Researcher: The target is a DUF4258 domain-containing protein.

Target sequence: MRFTKHAEDKLKLLKEHGFNIPENFVEEVVRSPDFITYEKYGRKAAYRRLDDRLALRVIYEEVGNEIVVVTVMVVRRARYEKNSVR

Starting nanobody, numbered sequentially along the chain: EVQLQASGGGLVQAGGSLRLSCAASRSIFDFLSMGWYRQAPGKQRELVASITDRGGTNYPDSVKGRFAISRDNAENTVYLQMNSLKPEDTAVYYCNTLASGGGLFWGQGTQVTVSS

Predicted starting complex, target first:
């Protein structure tokens, strides 16, 4: 599993904003998410609850047998859990 | 759509103070966190201050004790109080935010110039 430059830059910016998200944790989320949504261009979004208000959202692609993390963001759970099917 | 507008920059003497403001568009009043960054000519953009919706703040050593970030949740506005300004603080200052929809959005910059 590898990270794009953009994903690495996002992790740095998240840390600067007080959200320390290690790459190992991002990898764990992709392997064992709370749920997945399907995105444009064959991408997927893996979600992991962080606390009672927030979740991590990881956008990734599957290129052959490799997973590529495209970007990462923190989201409010209420926005995504209401509109998601488990 | 997120729009951020930084303002309050200008020319100030060394040792002086400025207060910057960053106002968000009406559609993004519940930011998860907000940050101030600066970029001097020929240098990379760097963090100056950040604040979470729970009030946690972060500052690099270069500005700690001189700069203070604050957030007005009712106005969706973040402020940067800059005290004891030095010529090396001269830069374009930008704000950004983590929106509740998961986006990381950047504002237009405001120039701060500190003369000796």
């Amino acid at each position: 599993m590898r990270f794009t430059k953009h994903a690495e830059d996002k992790l740095k910016l998240l840390k600067e904003h007080g959200f320390n998200i290690p790459e190992n944790f991002v990898e764990e989320v992709v392997r064992s998410p709370d749920f997945i949504t399907y995105e444009k261009y064959g991408r997927k979004a893996a979600y992991r609850r962080l606390d009672d208000r927030l979740a991590l959202r990881v956008i990734y692609e599957e290129v052959g047998n490799e997973i590529v993390v495209v970007t990462v963001m923190v989201v409010r759970r209420a926005r995504y859990e209401k509109n998601s099917v488990r | 759509e997120v729009q951020l507008q930084a303002s309050g920059g200008g020319l100030v003497q060394a040792g002086g103070s400025l207060r910057l403001s960053c106002a968000a568009s009406r559609s993004i009043f519940d930011f998860l966190s907000m940050g101030w960054y600066r970029q001097a000519p020929g240098k990379q953009r760097e963090l100056v201050a950040s604040i979470t919706d729970r009030g946690g703040t972060n500052y690099p050593d270069s500005v700690k004790g001189r700069f203070a970030i604050s957030r007005d949740n009712a106005e969706n506005t973040v402020y940067l109080q800059m005290n004891s300004l030095k010529p090396e603080d001269t830069a374009v200052y930008y704000c950004n935010t983590l929106a509740s929809g998961g986006g990381l959005f950047w504002g237009q910059g405001t120039q701060v110039t500190v003369s000796s």

Modeller: Every structure and effect on binding here comes from a prediction model, not a laboratory measurement.

Researcher: S33A/N58Y would impair recognition of the target. True?

Modeller: True, predicted recognition suffers badly. In the parent sequence, binder Ser33 hydrogen-bonds to target His17, and binder Asn58 to the target's Glu16 backbone. Alanine lacks the hydroxyl and tyrosine is much bulkier, so either swap may explain why no reliable pose emerges.

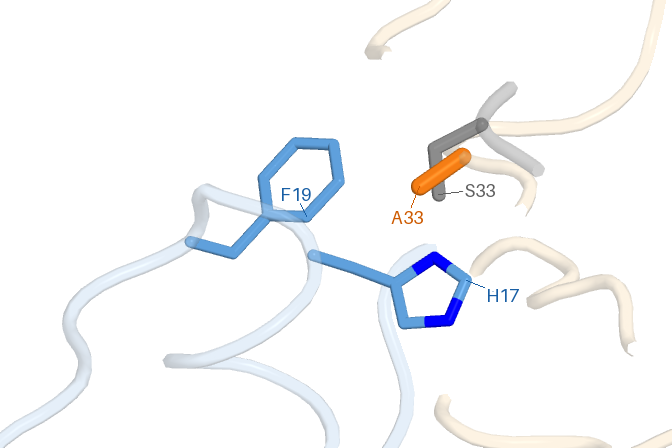
S33A on the parent's pose near target His17 and Phe19, with the old side chain gray, the new orange and target residues blue. Only one of the repeated predictions is pictured each time, with dashes for its possible hydrogen bonds; the text counts only contacts that most of the models share.

Researcher: Is N58Q/G102W enhancing, neutral or detrimental for affinity?

Modeller: Detrimental, by prediction. Binder Gln58 bonds to the backbone of target Lys15 as well as Glu16. However, binder Trp102 only grazes target Arg79, where glycine skimmed the Met73 to Val75 strand, and binder Leu32 loses its packing against target Arg76.

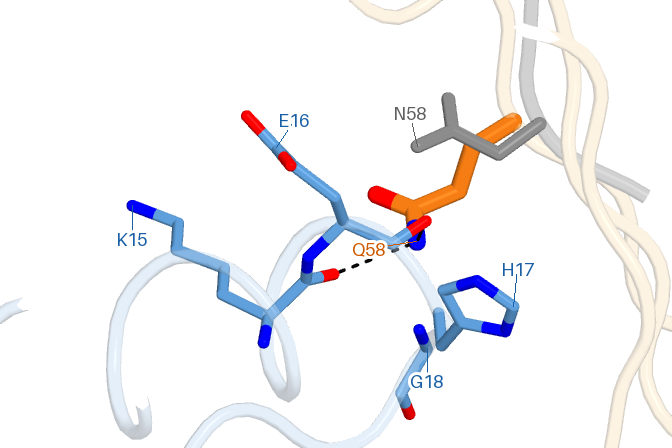
N58Q near target Lys15 and Glu16.

Researcher: Does S50D/L104M impair binding?

Modeller: Yes, predicted binding falls sharply, with no dependable pose. Binder Ser50 originally bonds to the target's Glu16 backbone, and binder Leu104 rests on target Leu13. Aspartate may be repelled by that glutamate, though methionine could contribute.

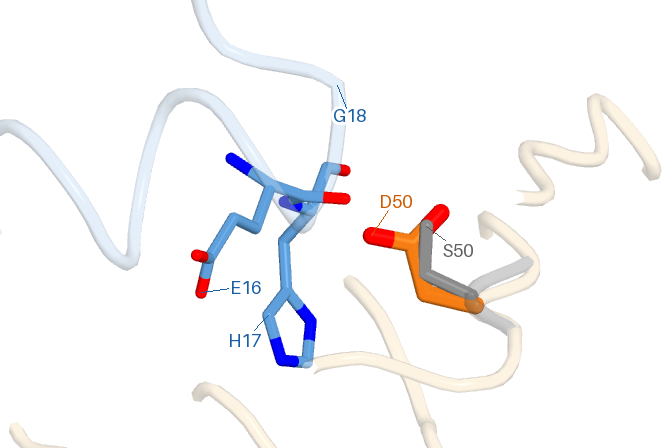
S50D on the parent's pose near target Glu16 and His17.

Researcher: Label the L32D/D53L variant as gain, loss or neutral.

Modeller: A large predicted loss, leaving the pose uncertain. Binder Leu32 normally packs against target Val74 and Arg76, while binder Asp53 forms salt bridges with target Arg53 and Arg76. Putting charge at the greasy contact and grease at the charged one plausibly spoils both.

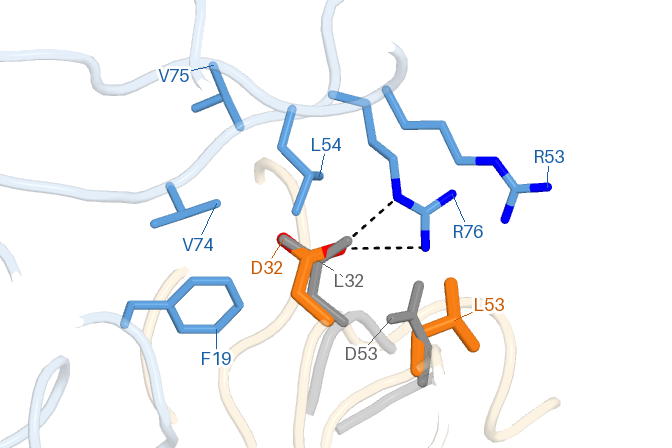
L32D/D53L near target Arg53, Val74 and Arg76.

Researcher: How would binding shift with G35N/G102R?

Modeller: It is expected to weaken greatly, and no convincing complex forms. Both binder glycines lightly brush the target, Gly35 at its His17 and Gly102 along its Met73 to Val75 strand. Crowding is possible, but such faint contacts don't settle the cause.

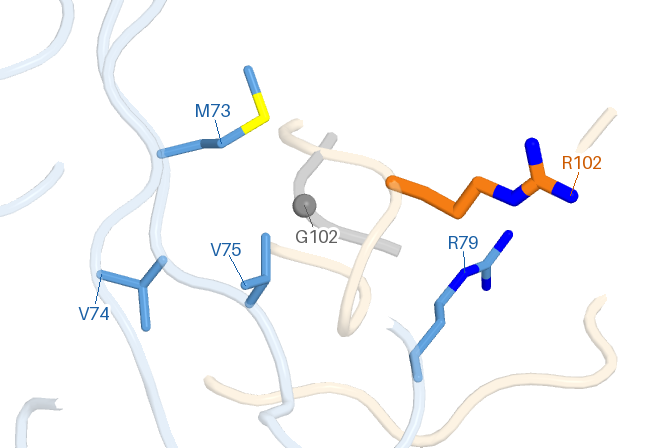
G102R on the parent's pose near target Met73, Val75 and Arg79.

Researcher: How would L98M/G102L change the interaction?

Modeller: It would weaken it, the model suggests. Binder Met98 keeps leucine's packing against target His17 and Phe19 and adds Leu14, while binder Leu102 gives up glycine's light touch on the strand. These contacts don't clearly explain the decline.

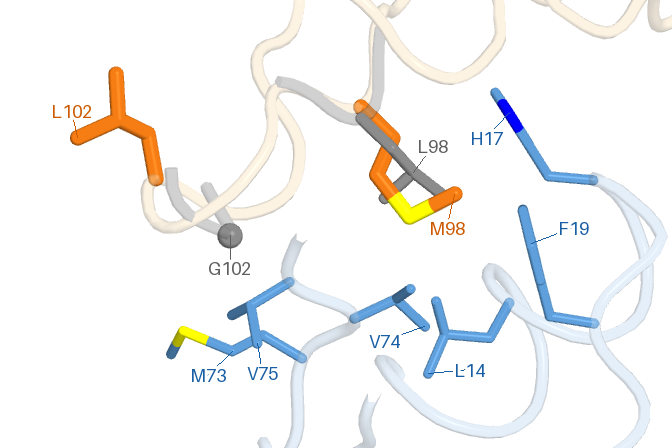
L98M/G102L near target Leu14, His17, Phe19 and Val74.

Researcher: D53G/N58D would impair recognition. True?

Modeller: True, and severely in the prediction, which finds no settled pose. Glycine removes binder Asp53's charge pairing with two target arginines. Binder Asp58 replaces an amide bonded to the target's Glu16 backbone with an acid that glutamate may repel.

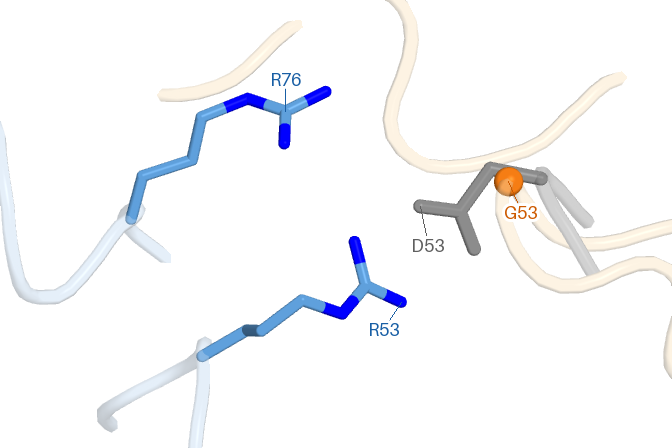
D53G near target Arg53 and Arg76.

Researcher: Classify L32M/S50F: enhancing, neutral or detrimental?

Modeller: Strongly detrimental to predicted affinity. Flexible methionine may fit target Val74 and Arg76 less snugly than binder Leu32, and phenylalanine cannot make binder Ser50's hydrogen bond. Without a trustworthy pose, neither swap can be singled out.

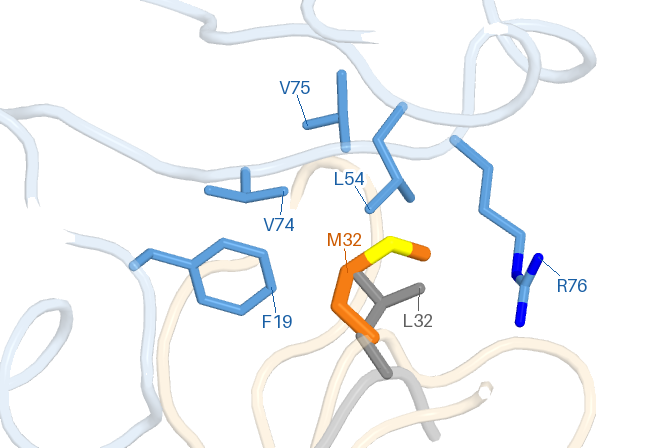
L32M near target Leu54, Val74 and Arg76.

Researcher: Does G35L/L104W impair binding?

Modeller: Yes, modelled binding is far poorer and the placement unreliable. Binder Gly35 lies close to target His17, and binder Leu104 already meets target Leu13. Enlarging both may overfill the space against that helix.

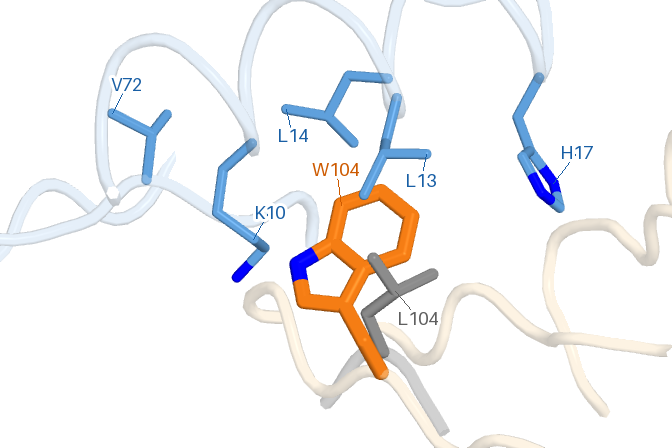
L104W on the parent's pose near target Lys10, Leu13 and His17.

Researcher: Is the S33P/S50K variant a gain, a loss or neutral?

Modeller: A heavy computed loss, with no clear docking. Both binder serines lose their hydroxyls, which served target His17 and the Glu16 backbone. Proline may also distort the binder's CDR1 loop.

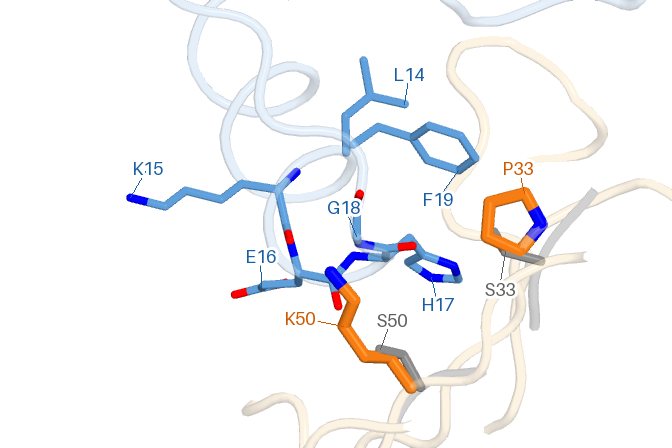
S33P/S50K on the parent's pose near target Glu16 and His17.

Researcher: How would binding shift if the binder took on D53Y/N58Y?

Modeller: It is predicted to weaken drastically, and the pose is unresolved. Neutral tyrosine cannot replace binder Asp53's salt bridges, and its ring may not fit where binder Asn58 meets the target's Glu16 backbone.

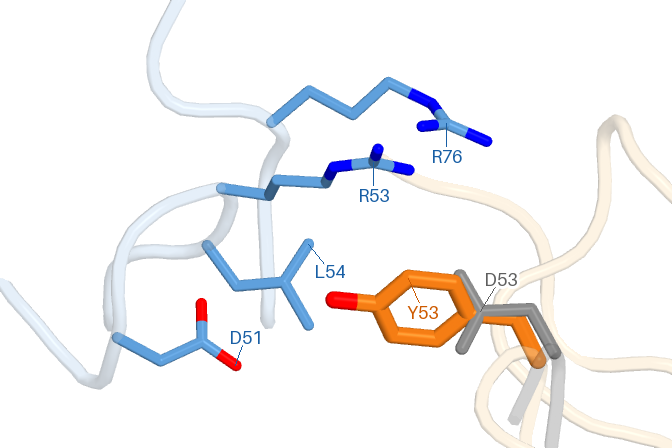
D53Y near target Arg53, Leu54 and Arg76.

Researcher: How would G102V/L104I change the interaction?

Modeller: It likely wouldn't, by prediction. Binder Ile104 preserves leucine's hydrophobic contact with target Leu13, and binder Val102 just brushes target Met73. Binder Leu98 stops packing against target His17, without evident net cost. The parent sequence remains the starting one.

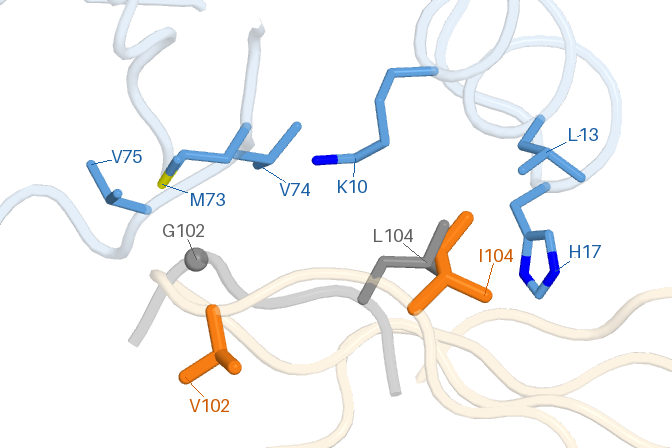
G102V/L104I near target Leu13 and Met73.

Researcher: D53Y/T97N would impair recognition. True?

Modeller: True, modelled recognition drops steeply, with no credible pose. Binder Thr97 has no lasting target contact, so losing binder Asp53's salt bridges is the likelier cause, though asparagine could disturb CDR3 indirectly.

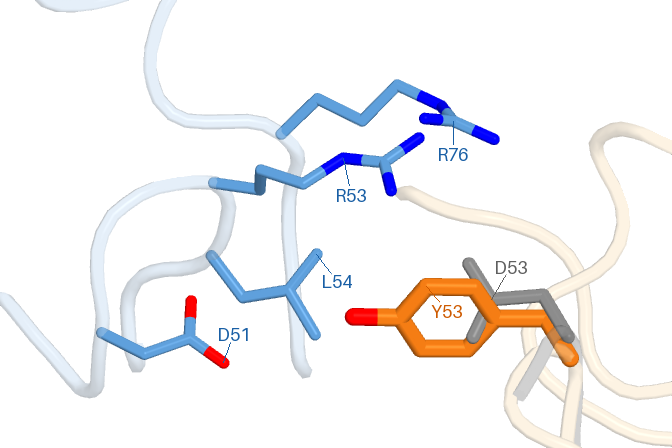
D53Y near target Asp51, Arg53 and Arg76.

Researcher: Is N96R/G102S enhancing, neutral or detrimental?

Modeller: Highly detrimental in the model, which cannot place the binder reliably. Binder Asn96 hydrogen-bonds to target His17, where a long, charged arginine probably fits poorly. Serine, replacing a glycine with only faint contacts, may share the blame.

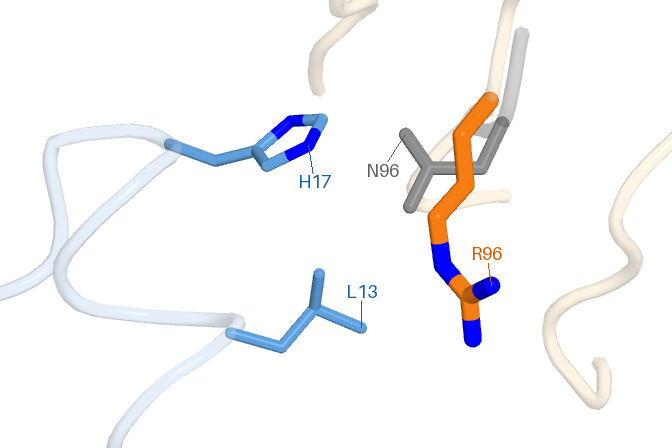
N96R near target Leu13 and His17.

Researcher: Does S50D/L98I impair binding?

Modeller: Yes, predicted binding is impaired, and the pose changes. Binder Asp50 forms a salt bridge with target Lys15, replacing serine's bond to the Glu16 backbone. Binder Ile98 leaves target His17 and Phe19 for Asn20, Ile21, Pro22 and Phe25. The new contacts apparently don't compensate.

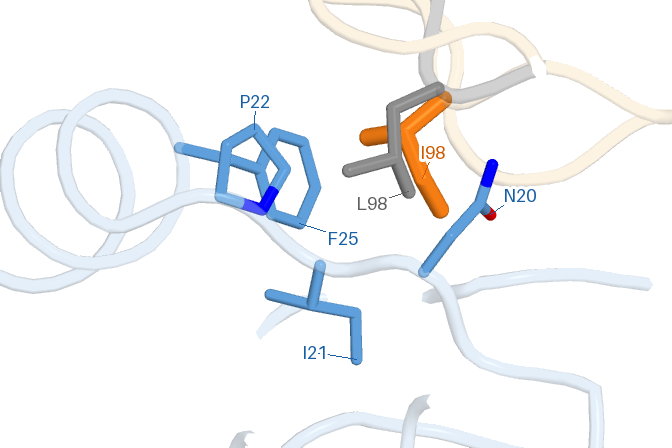
L98I near target Asn20, Ile21, Pro22 and Phe25, with the old binder overlaid on the new pose.

Researcher: Label F29S/G103A as gain, loss or neutral.

Modeller: A predicted gain, and this variant becomes the parent sequence. Binder Ser29 grazes target Arg76, whereas phenylalanine had no consistent contact, and binder position 103 has none before or after. The contacts explain little; altered loop shape is one possibility.

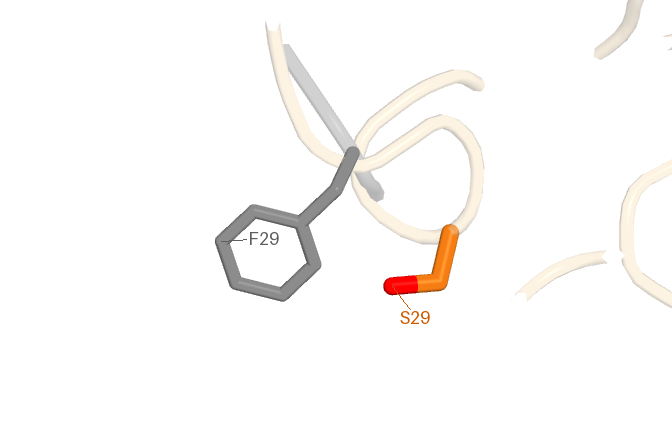
F29S, with the old binder overlaid on the new pose and no target residue close enough to draw.

Researcher: How would binding shift with S50L/N96S?

Modeller: It is expected to fall far below the new parent's, with no secure pose. Leucine cannot keep binder Ser50's bond to the target's Glu16 backbone, and serine may be too short to reach target His17 as binder Asn96 does.

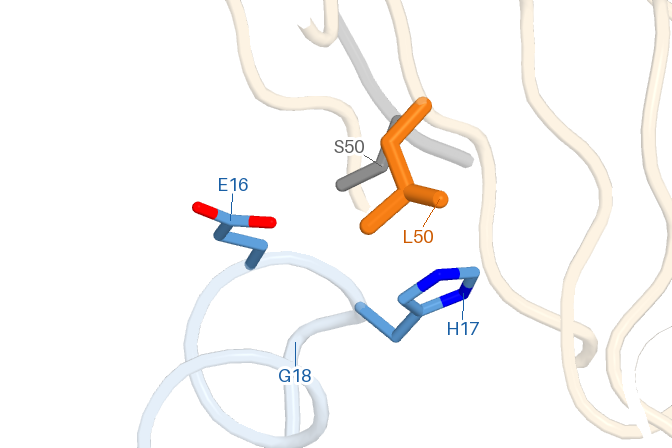
S50L near target Glu16 and His17.

Researcher: How would S50Y/L104E change the interaction?

Modeller: It would strengthen it, the model predicts, and both swaps are kept. Binder Tyr50 trades serine's hydrogen bond for packing against target Glu16 and His17. Binder Glu104 still touches target Leu13 and adds a salt bridge with Lys10, plausibly suiting a hydrophobic spot edged by positive charge.

Elsewhere, binder Leu32 gains target Leu54 and Val75 but loses Phe19, and binder Tyr37 gains target Leu13. Binder Asn58 and Ser100 each lose a bond to the target's backbone. Neither swap can be credited alone.

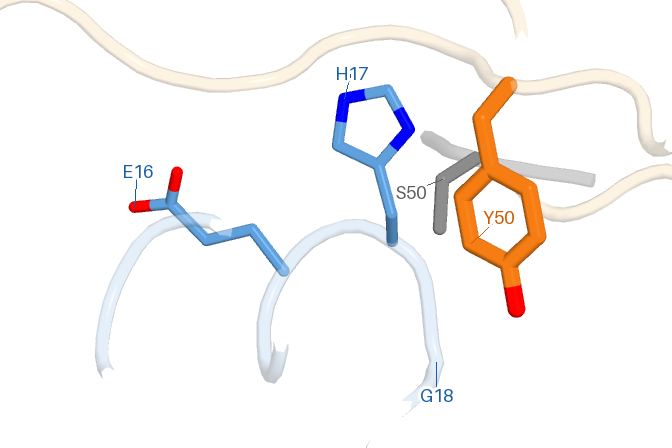
S50Y near target Glu16, His17 and Gly18.

Researcher: Which design is best overall?

Modeller: The one carrying F29S/S50Y/G103A/L104E, predicted to bind far better than the start, with a confidently modelled interface: EVQLQASGGGLVQAGGSLRLSCAASRSISDFLSMGWYRQAPGKQRELVAYITDRGGTNYPDSVKGRFAISRDNAENTVYLQMNSLKPEDTAVYYCNTLASGGAEFWGQGTQVTVSS

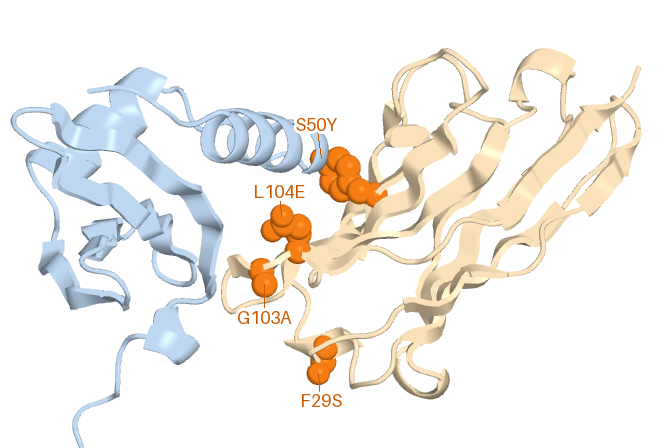
The final complex, with the target pale blue, the binder pale orange and side chains differing from the start as orange spheres.

Researcher: What does this target want from a binder?

Modeller: The predictions favor surrounding target His17 with hydrogen-bonding partners, binder Ser33, Tyr37 and Asn96, while binder Leu98 covers target Leu13, His17 and Phe19. They also favor hydrophobic binder Leu32 against the target's strands, and acids facing its positive charges: binder Asp53 at target Arg53 and Arg76, binder Asp30 at target Arg79, and binder Glu104 at target Lys10.

At binder position 50, they accept serine, or tyrosine alongside Glu104, while variants with phenylalanine, leucine, lysine or aspartate fare worse. On the binder, they argue against removing Asp53, replacing Ser33 or Asn96, enlarging Gly35, or putting large side chains at 102. Because every variant pairs two swaps, these preferences for single positions remain inferences.